# Reading the interface between a minibinder and a CbrC family protein

A histidine sits in a loop of the target, a CbrC family protein, between an alanine and a glutamate. Its ring offers a binder both a flat surface and nitrogens that can hydrogen-bond. Here a 63-residue minibinder meets that loop and its surroundings. All structures and binding effects below are model predictions, not experimental findings.

Target sequence: MSTSLPFFRYHPDPLASGSIRVAAETCDCCKRDRGWIYTATFYTAHEVDGRFCPWCIADGSAAERFAGEFTDSYGLDGVSEDVLHEVTRRTPGFHAWQDPHWLVHCQDAAAFVGEVGYTELAARPEALDQLRTDMRLDGWHDEKQLEHFLTHLGVGATAMLFRCTVCGTHLAYTDAS

Starting binder: PPPPKPVRIGDIAIYVKYQYKDRWGIPIVHLLVVSEEGEEKVTLALTKEEKKEFMKKFKEEAQ

Predicted complex (target, then binder):
Amino acid sequence: MSTSLPFFRYHPDPLASGSIRVAAETCDCCKRDRGWIYTATFYTAHEVDGRFCPWCIADGSAAERFAGEFTDSYGLDGVSEDVLHEVTRRTPGFHAWQDPHWLVHCQDAAAFVGEVGYTELAARPEALDQLRTDMRLDGWHDEKQLEHFLTHLGVGATAMLFRCTVCGTHLAYTDAS
Amino acid sequence: PPPPKPVRIGDIAIYVKYQYKDRWGIPIVHLLVVSEEGEEKVTLALTKEEKKEFMKKFKEEAQ
Repeated sequence: MSTSLPFFRYHPDPLASGSIRVAAETCDCCKRDRGWIYTATFYTAHEVDGRFCPWCIADGSAAERFAGEFTDSYGLDGVSEDVLHEVTRRTPGFHAWQDPHWLVHCQDAAAFVGEVGYTELAARPEALDQLRTDMRLDGWHDEKQLEHFLTHLGVGATAMLFRCTVCGTHLAYTDAS
Repeated sequence: PPPPKPVRIGDIAIYVKYQYKDRWGIPIVHLLVVSEEGEEKVTLALTKEEKKEFMKKFKEEAQ
């Protein structure tokens, strides 16, 4: 069933992540009801709700018609212009408390897996270790407080989990209100 | 579509860069304030009524 959806290299399962939902709603771009709708944020100066079908996202027509982006380009400096445009104009964004940003690894954008808690991160120790390192660099000096925060991800704050499209390692950042 | 026109106050130009709703449904407007000293981003979290009035007045003042 989901095999009828366009493939998104940088967001391969947008139904699982919740960014696309089964819905009987009209796409703001093509004006058709194809049975799926984008539910996350669309960044534009123009007045549009940004409820698009996956096909108008994948082919870039929604972003072009409304002069908008599904993700801010912040953090994407180390990738090619083609990757930048694929992520920002042809890839569904994701729900976040703060403005979302896209992780990069191996000179490519990483693929967004989902919003996760500690249980999911603990199954991917390379992502958890990378997150600890980043938090220590960001001023988390009390190891007990750091570990308490991580073990409570999913209660309030969450993590945005990615997988490198080149090497397959997992990486993450924390998102809190 | 062409970018929206800015509101100009002396040597300052104010653009609506983004308008969207956050994950709680709160209207957000990002303004870009451009002066000879540089650019600054201003984020407004508004009620639905405030956003409608803001955008109406902004469009009336835009040059």

At the outset, the binder's second strand runs along target residues T44 and A45, while its N-terminal loop rests against the histidine, H46. Binder R23 and W24 reach target W97. Every mutation is made in the binder, on the parent sequence, meaning the best design so far.

## 1. P2->E and P4->L

What happens when P2->E and P4->L replace two prolines in the N-terminal loop? The design outperforms the start in silico and becomes the parent sequence.

P2 only grazes target H46, whereas E2 makes a backbone hydrogen bond to it. L4, like P4, lies against target A45 and H46. Elsewhere, binder P1 leaves target R65, V16 meets target A45, and K17 and Y18 engage target D72. A more flexible loop may help the strand settle, though neither mutation can be credited alone.

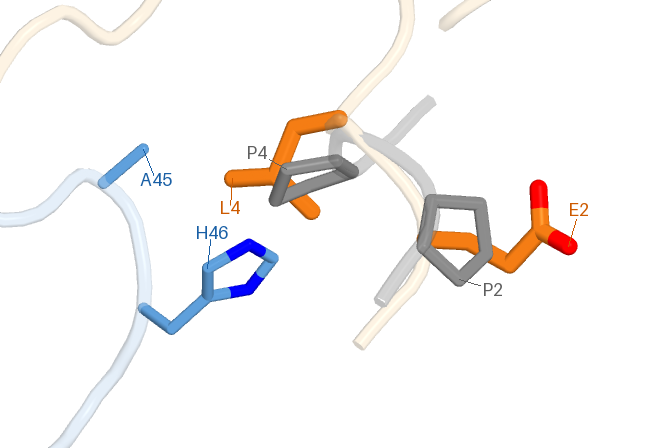
P4->L and P2->E beside target A45 and H46, with old side chains gray, new ones orange and target residues blue. Here and below, any dashes link polar atoms that lie close in one sampled model; only those that persist from model to model count as bonds in the text.

## 2. K17->P and Q19->Y

How does the second strand take K17->P with Q19->Y? Predicted affinity is far lower, and no reliable pose emerges.

In the parent sequence, K17 and Q19 pair backbones with target A45 and T44, and K17 forms a salt bridge with target D72. Proline lacks both the charge and a backbone NH, making it a plausible culprit, but the tyrosine may contribute.

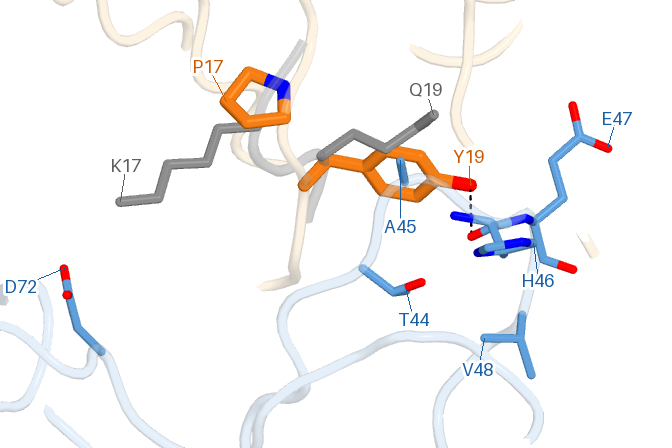
Q19->Y and K17->P with target T44, A45, H46, E47, V48 and D72.

## 3. P1->S and K21->N

Do P1->S at the chain's tip and K21->N in the second strand matter? They are predicted to be very harmful, leaving the binder's placement uncertain.

P1 nestles against target H46, F66 and A67, while K21 merely brushes target T41. Small, polar serine may cover that patch poorly, although the two effects cannot be separated.

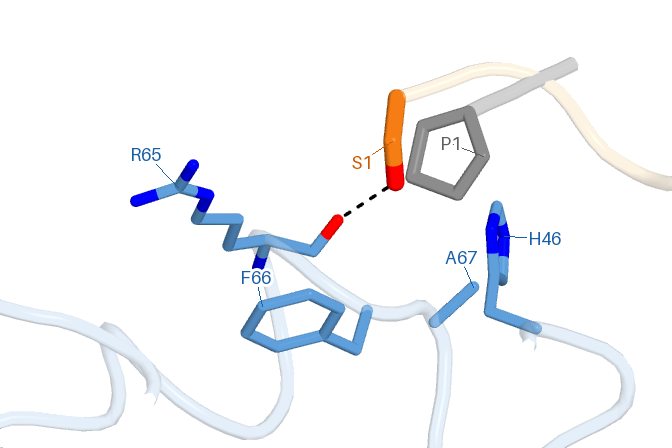
P1->S with target H46, R65, F66 and A67.

## 4. E2->R and Q19->I

What about E2->R in the loop and Q19->I in the strand? This design underperforms badly in silico and has no trustworthy pose.

Besides its backbone pairing, Q19 hydrogen-bonds to the backbone of target A45 and lies along target H46 and E47. Isoleucine's side chain cannot hydrogen-bond, which may explain the loss, as may the charge reversal near target H46.

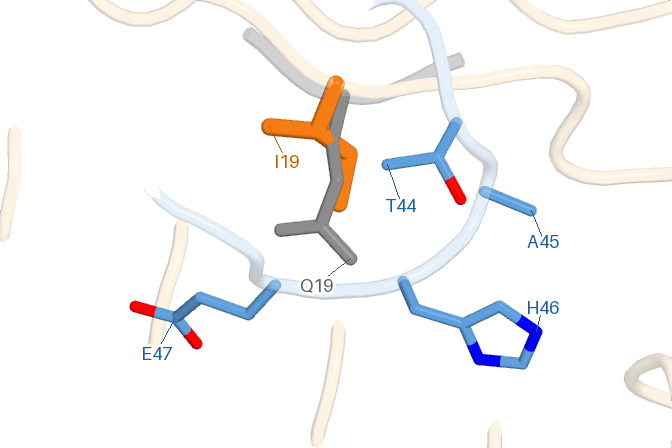
Q19->I, laid onto the earlier design's pose, with target T44, A45, H46 and E47.

## 5. V16->R

Does V16->R suit the second strand? Predicted affinity drops steeply.

Valine makes a compact nonpolar contact with target A45 and favors strand geometry. A long, charged arginine probably fits less well, but the variant cannot be placed reliably enough to show how.

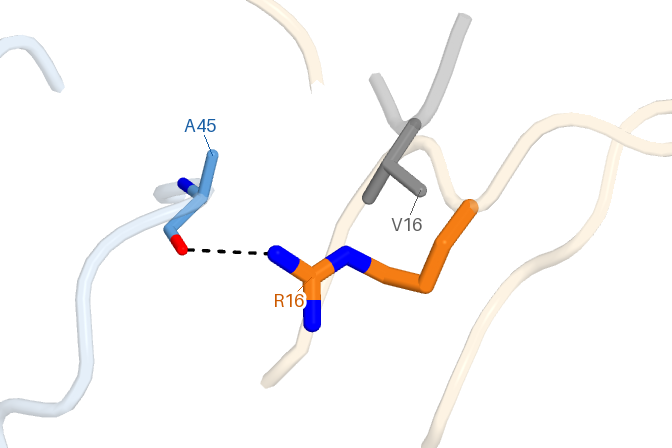
V16->R beside target A45.

## 6. P1->D and R23->E

How do two acidic loop mutations, P1->D and R23->E, fare? The pair is predicted to be strongly harmful, with no dependable pose.

R23 lies against target H95 and W97 and forms a salt bridge with target E115, which glutamate would be expected to repel. Aspartate also seems a poor replacement for proline beside target F66.

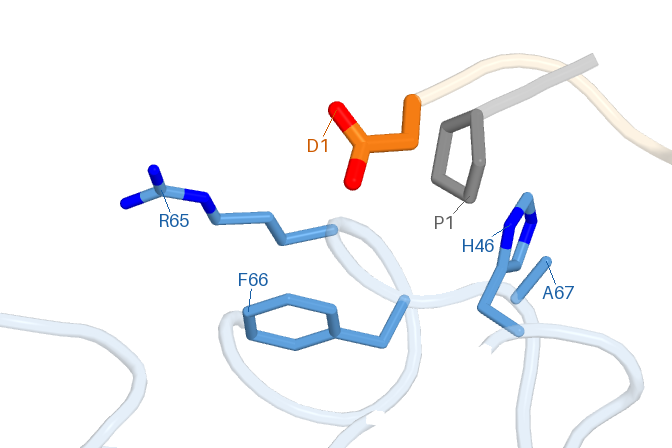
P1->D with target H46, R65, F66 and A67.

## 7. K51->H

What does K51->H do in the binder's helix? It underperforms the parent sequence by a wide margin in silico.

Lysine's salt bridge with target E47 dwindles to a faint touch, and binder M55 and K59 engage that glutamate instead. Meanwhile, binder K17 loses its backbone bond to target A45 and its salt bridge with target D72. This wider rearrangement may matter more than the lost charge pair at position 51.

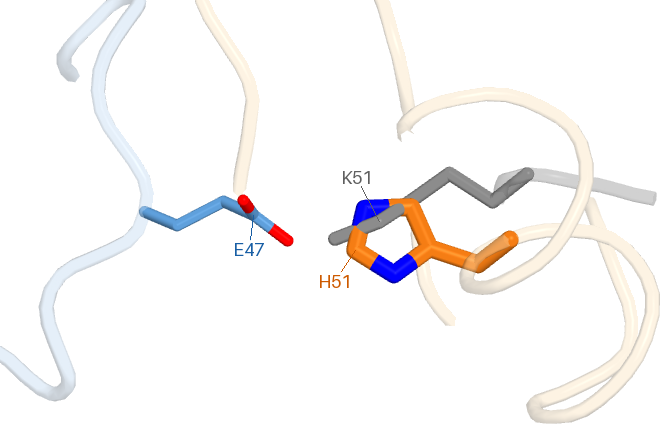
K51->H beside target E47.

## 8. P3->K and Y18->E

Where does P3->K in the loop, combined with Y18->E in the strand, lead? Predicted affinity is much lower, and the binder sits differently.

Y18 rests on target Y43 and T44 and hydrogen-bonds to target E69 and D72. E18 instead lands by target Q98 and D99, close to the latter's like charge. K3 reaches the backbone of target A96, where P3 has no lasting partner, but that apparently cannot compensate.

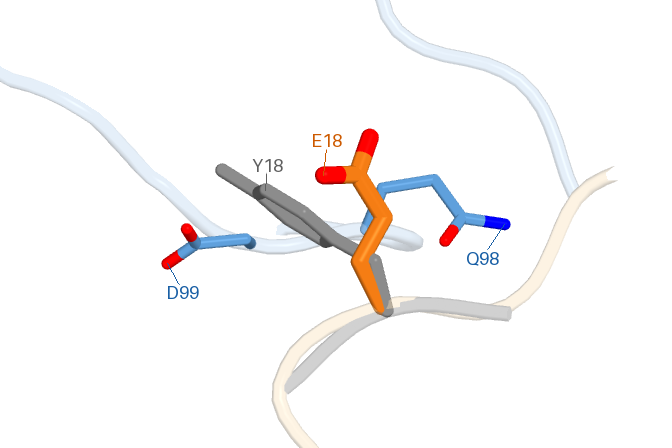
Y18->E with target Q98 and D99, the old binder laid onto the new pose.

## 9. Y18->K

Would a positive charge, Y18->K, behave differently? It too is predicted to be very harmful, and no convincing pose results.

Lysine might seem a match for target E69 and D72. Tyrosine, however, offers them a hydroxyl while its ring covers target Y43 and T44, and that combination appears to count for more than charge.

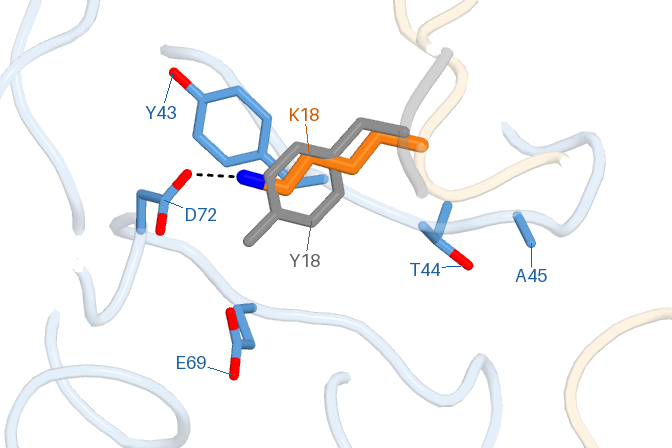
Y18->K with target Y43, T44, A45, E69 and D72.

## 10. Q19->R

How does the strand respond to Q19->R alone? Predicted affinity falls sharply, and the pose is unresolved.

Arginine could in principle pair with target E47. Glutamine's shorter, neutral side chain probably suits the backbone of target A45 and the neighboring H46 better.

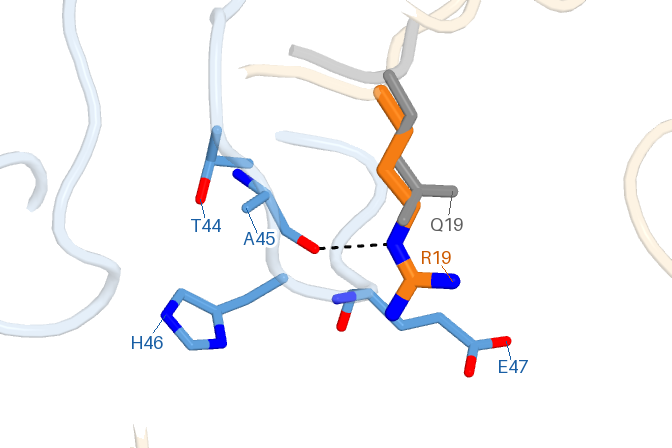
Q19->R with target T44, A45, H46 and E47.

## 11. E2->R and V16->L

What if E2->R accompanies the conservative V16->L? The design underperforms in silico, though less severely than the previous one.

The binder shifts pose. E2's bond to target H46 and V16's contact with target A45 disappear, and neither replacement finds a stable partner. Either mutation could be responsible.

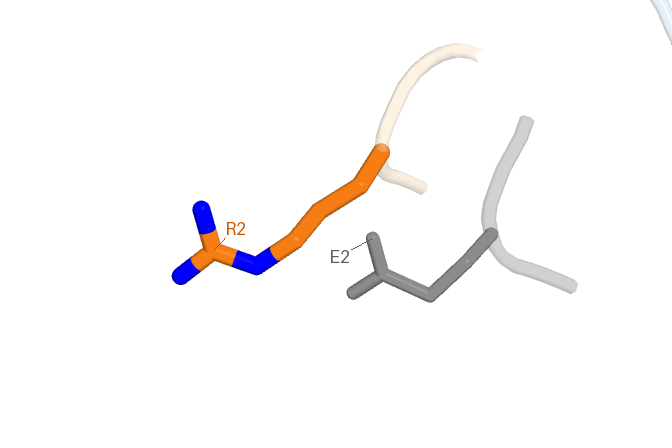
E2->R, the old binder laid onto the new pose, with no target residue near enough to draw.

## 12. R23->M

Can R23->M stand in for the loop's arginine? Predicted affinity is far lower.

Methionine is long but uncharged. It loses the salt bridge with target E115 and only skims target H95, A96 and W97, suggesting that arginine's charged, flat tip also holds the side chain against those rings.

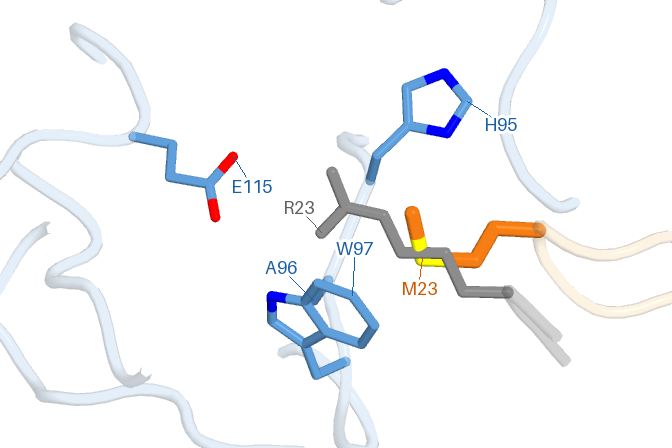
R23->M with target H95, A96, W97 and E115.

## 13. E2->D and Q19->F

What comes of a shorter acid, E2->D, together with an aromatic ring, Q19->F? The design greatly underperforms in silico, with no credible placement.

E2 bonds to target H46 through backbone, so aspartate looks the milder change. Phenylalanine removes the amide beside target A45 and is the likelier cause, though it is not tested alone.

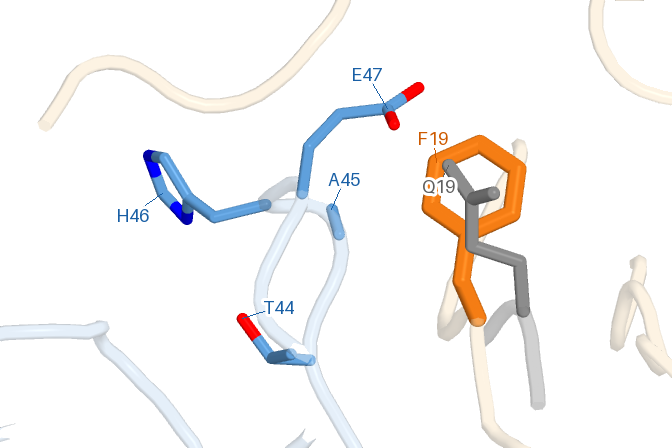
Q19->F with target T44, A45, H46 and E47.

## 14. E2->R and K51->R

How do arginines in the loop and helix, E2->R and K51->R, work out? Together they are predicted to be highly harmful, and the pose becomes uncertain.

R51 keeps the charge that pairs with target E47, so suspicion leans toward the reversal near target H46. The contacts do not settle the matter.

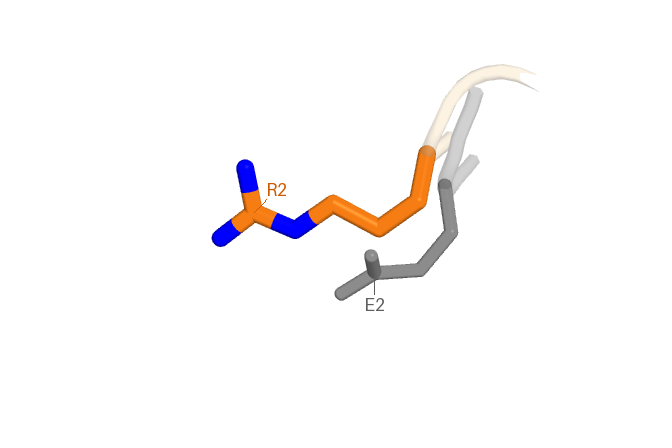
E2->R, laid onto the earlier design's pose, with no target residue close enough to show.

## 15. K17->Y and R23->K

What follows from K17->Y in the strand and R23->K in the loop? Predicted affinity is much lower, with no reliable pose.

Tyrosine gives up K17's salt bridge with target D72. Lysine could still attract target E115 but lacks arginine's reach and flat surface for target H95 and W97. Both changes may contribute.

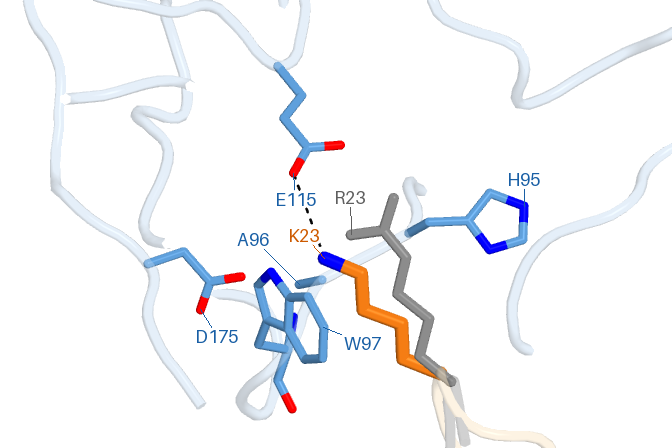
R23->K with target H95, A96, W97, E115 and D175.

## 16. P1->M and K41->R

How does P1->M at the tip fare with K41->R in the fourth strand? Predicted affinity is higher, and both mutations join the parent sequence.

M1 keeps proline's contacts with target H46 and F66, trades target A67 for V48, and pairs backbones with target R65. R41 forms a salt bridge with target D72, whereas K41 has no consistent contact. Either gain could explain the improvement.

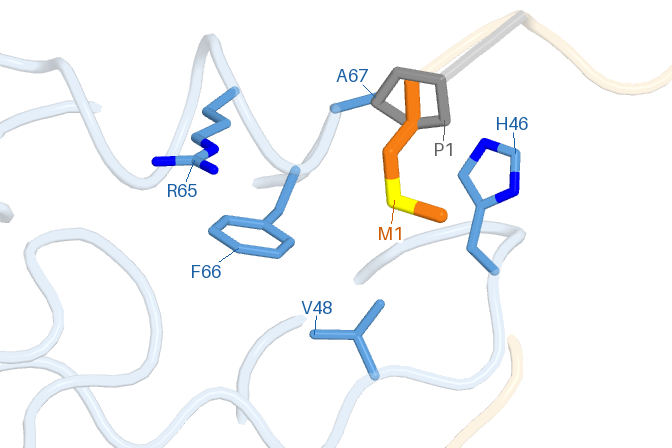
P1->M with target H46, V48, R65, F66 and A67.

## 17. Q19->T and Y20->M

What of the neighboring strand mutations Q19->T and Y20->M? They underperform the new parent sequence heavily in silico, leaving no dependable pose.

Threonine is polar but may be too short to copy glutamine's bond to target A45. Methionine removes the ring that rests on target T41 and Y43 and the hydroxyl that reaches target D99. Their shares of the loss are unknown.

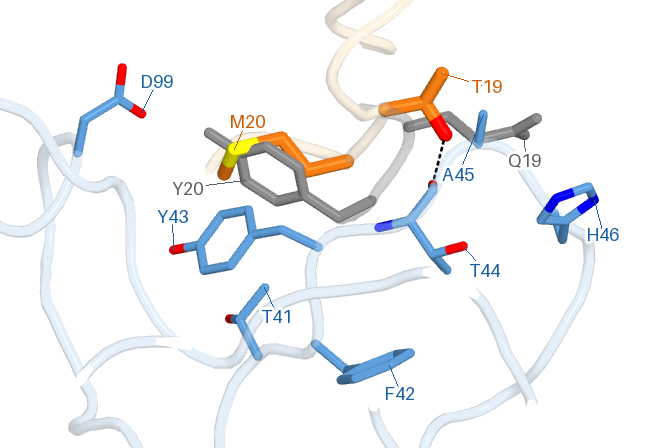
Q19->T and Y20->M with target T41, F42, Y43, T44, A45, H46 and D99.

## 18. H30->K

Does H30->K in the third strand make a difference? It is predicted to be helpful and is carried forward.

Histidine scarcely reaches target D99, while the longer, positively charged lysine forms a salt bridge with it, the likely source of the gain. Binder Y18 also settles against target E69, and binder K51 loses its bridge with target E47, so that pair appears dispensable here.

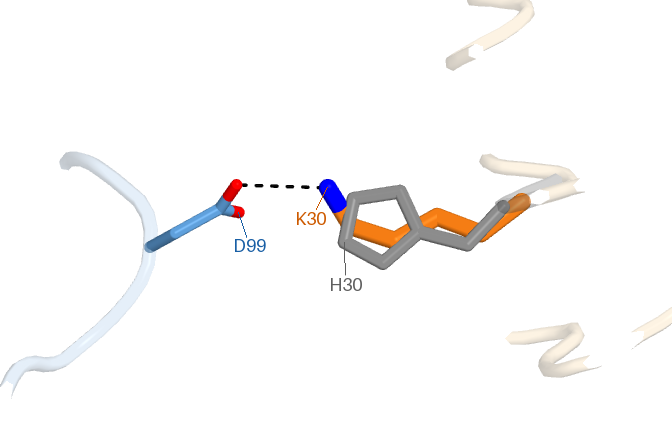
H30->K beside target D99.

## What this target wants from a binder

Design 18 is the best overall and far outperforms the start in silico, with a confidently predicted interface. It carries P1->M, P2->E, P4->L, H30->K and K41->R.

Final binder: MEPLKPVRIGDIAIYVKYQYKDRWGIPIVKLLVVSEEGEERVTLALTKEEKKEFMKKFKEEAQ

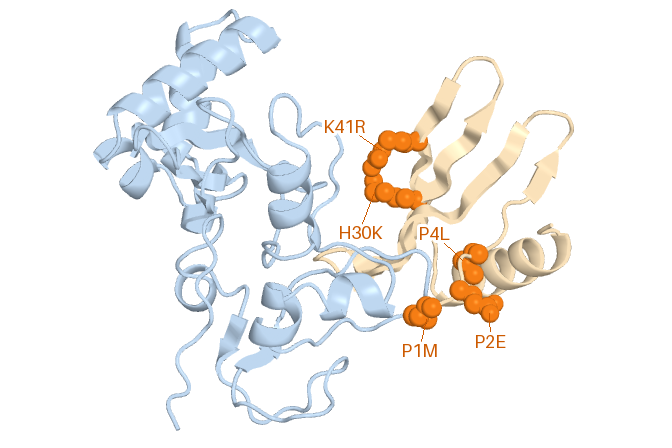
The final complex, with the target pale blue, the binder pale orange and side chains that differ from the start as orange spheres.

The predictions favor a strand whose positions 17 and 19 pair backbones with target A45 and T44. Along it, they prefer compact valine at 16, tyrosine's ring and hydroxyl at 18, and glutamine's amide at 19, with binder Y20 covering target T41 and Y43. At the N-terminus, nonpolar M1 and L4 lie against target H46 alongside E2, although these residues are only tested in combinations.

Around that core, the predictions favor well-placed positive charges: binder R23 for target E115, K30 for target D99 and, less certainly, R41 for target D72. Binder R23 and W24 also cover target W97.

They disfavor charged replacements at binder positions 16, 18 and 19, the loss of arginine at 23, and histidine at 51. Added charge appears most useful where it creates a new contact without displacing a side chain that already fits.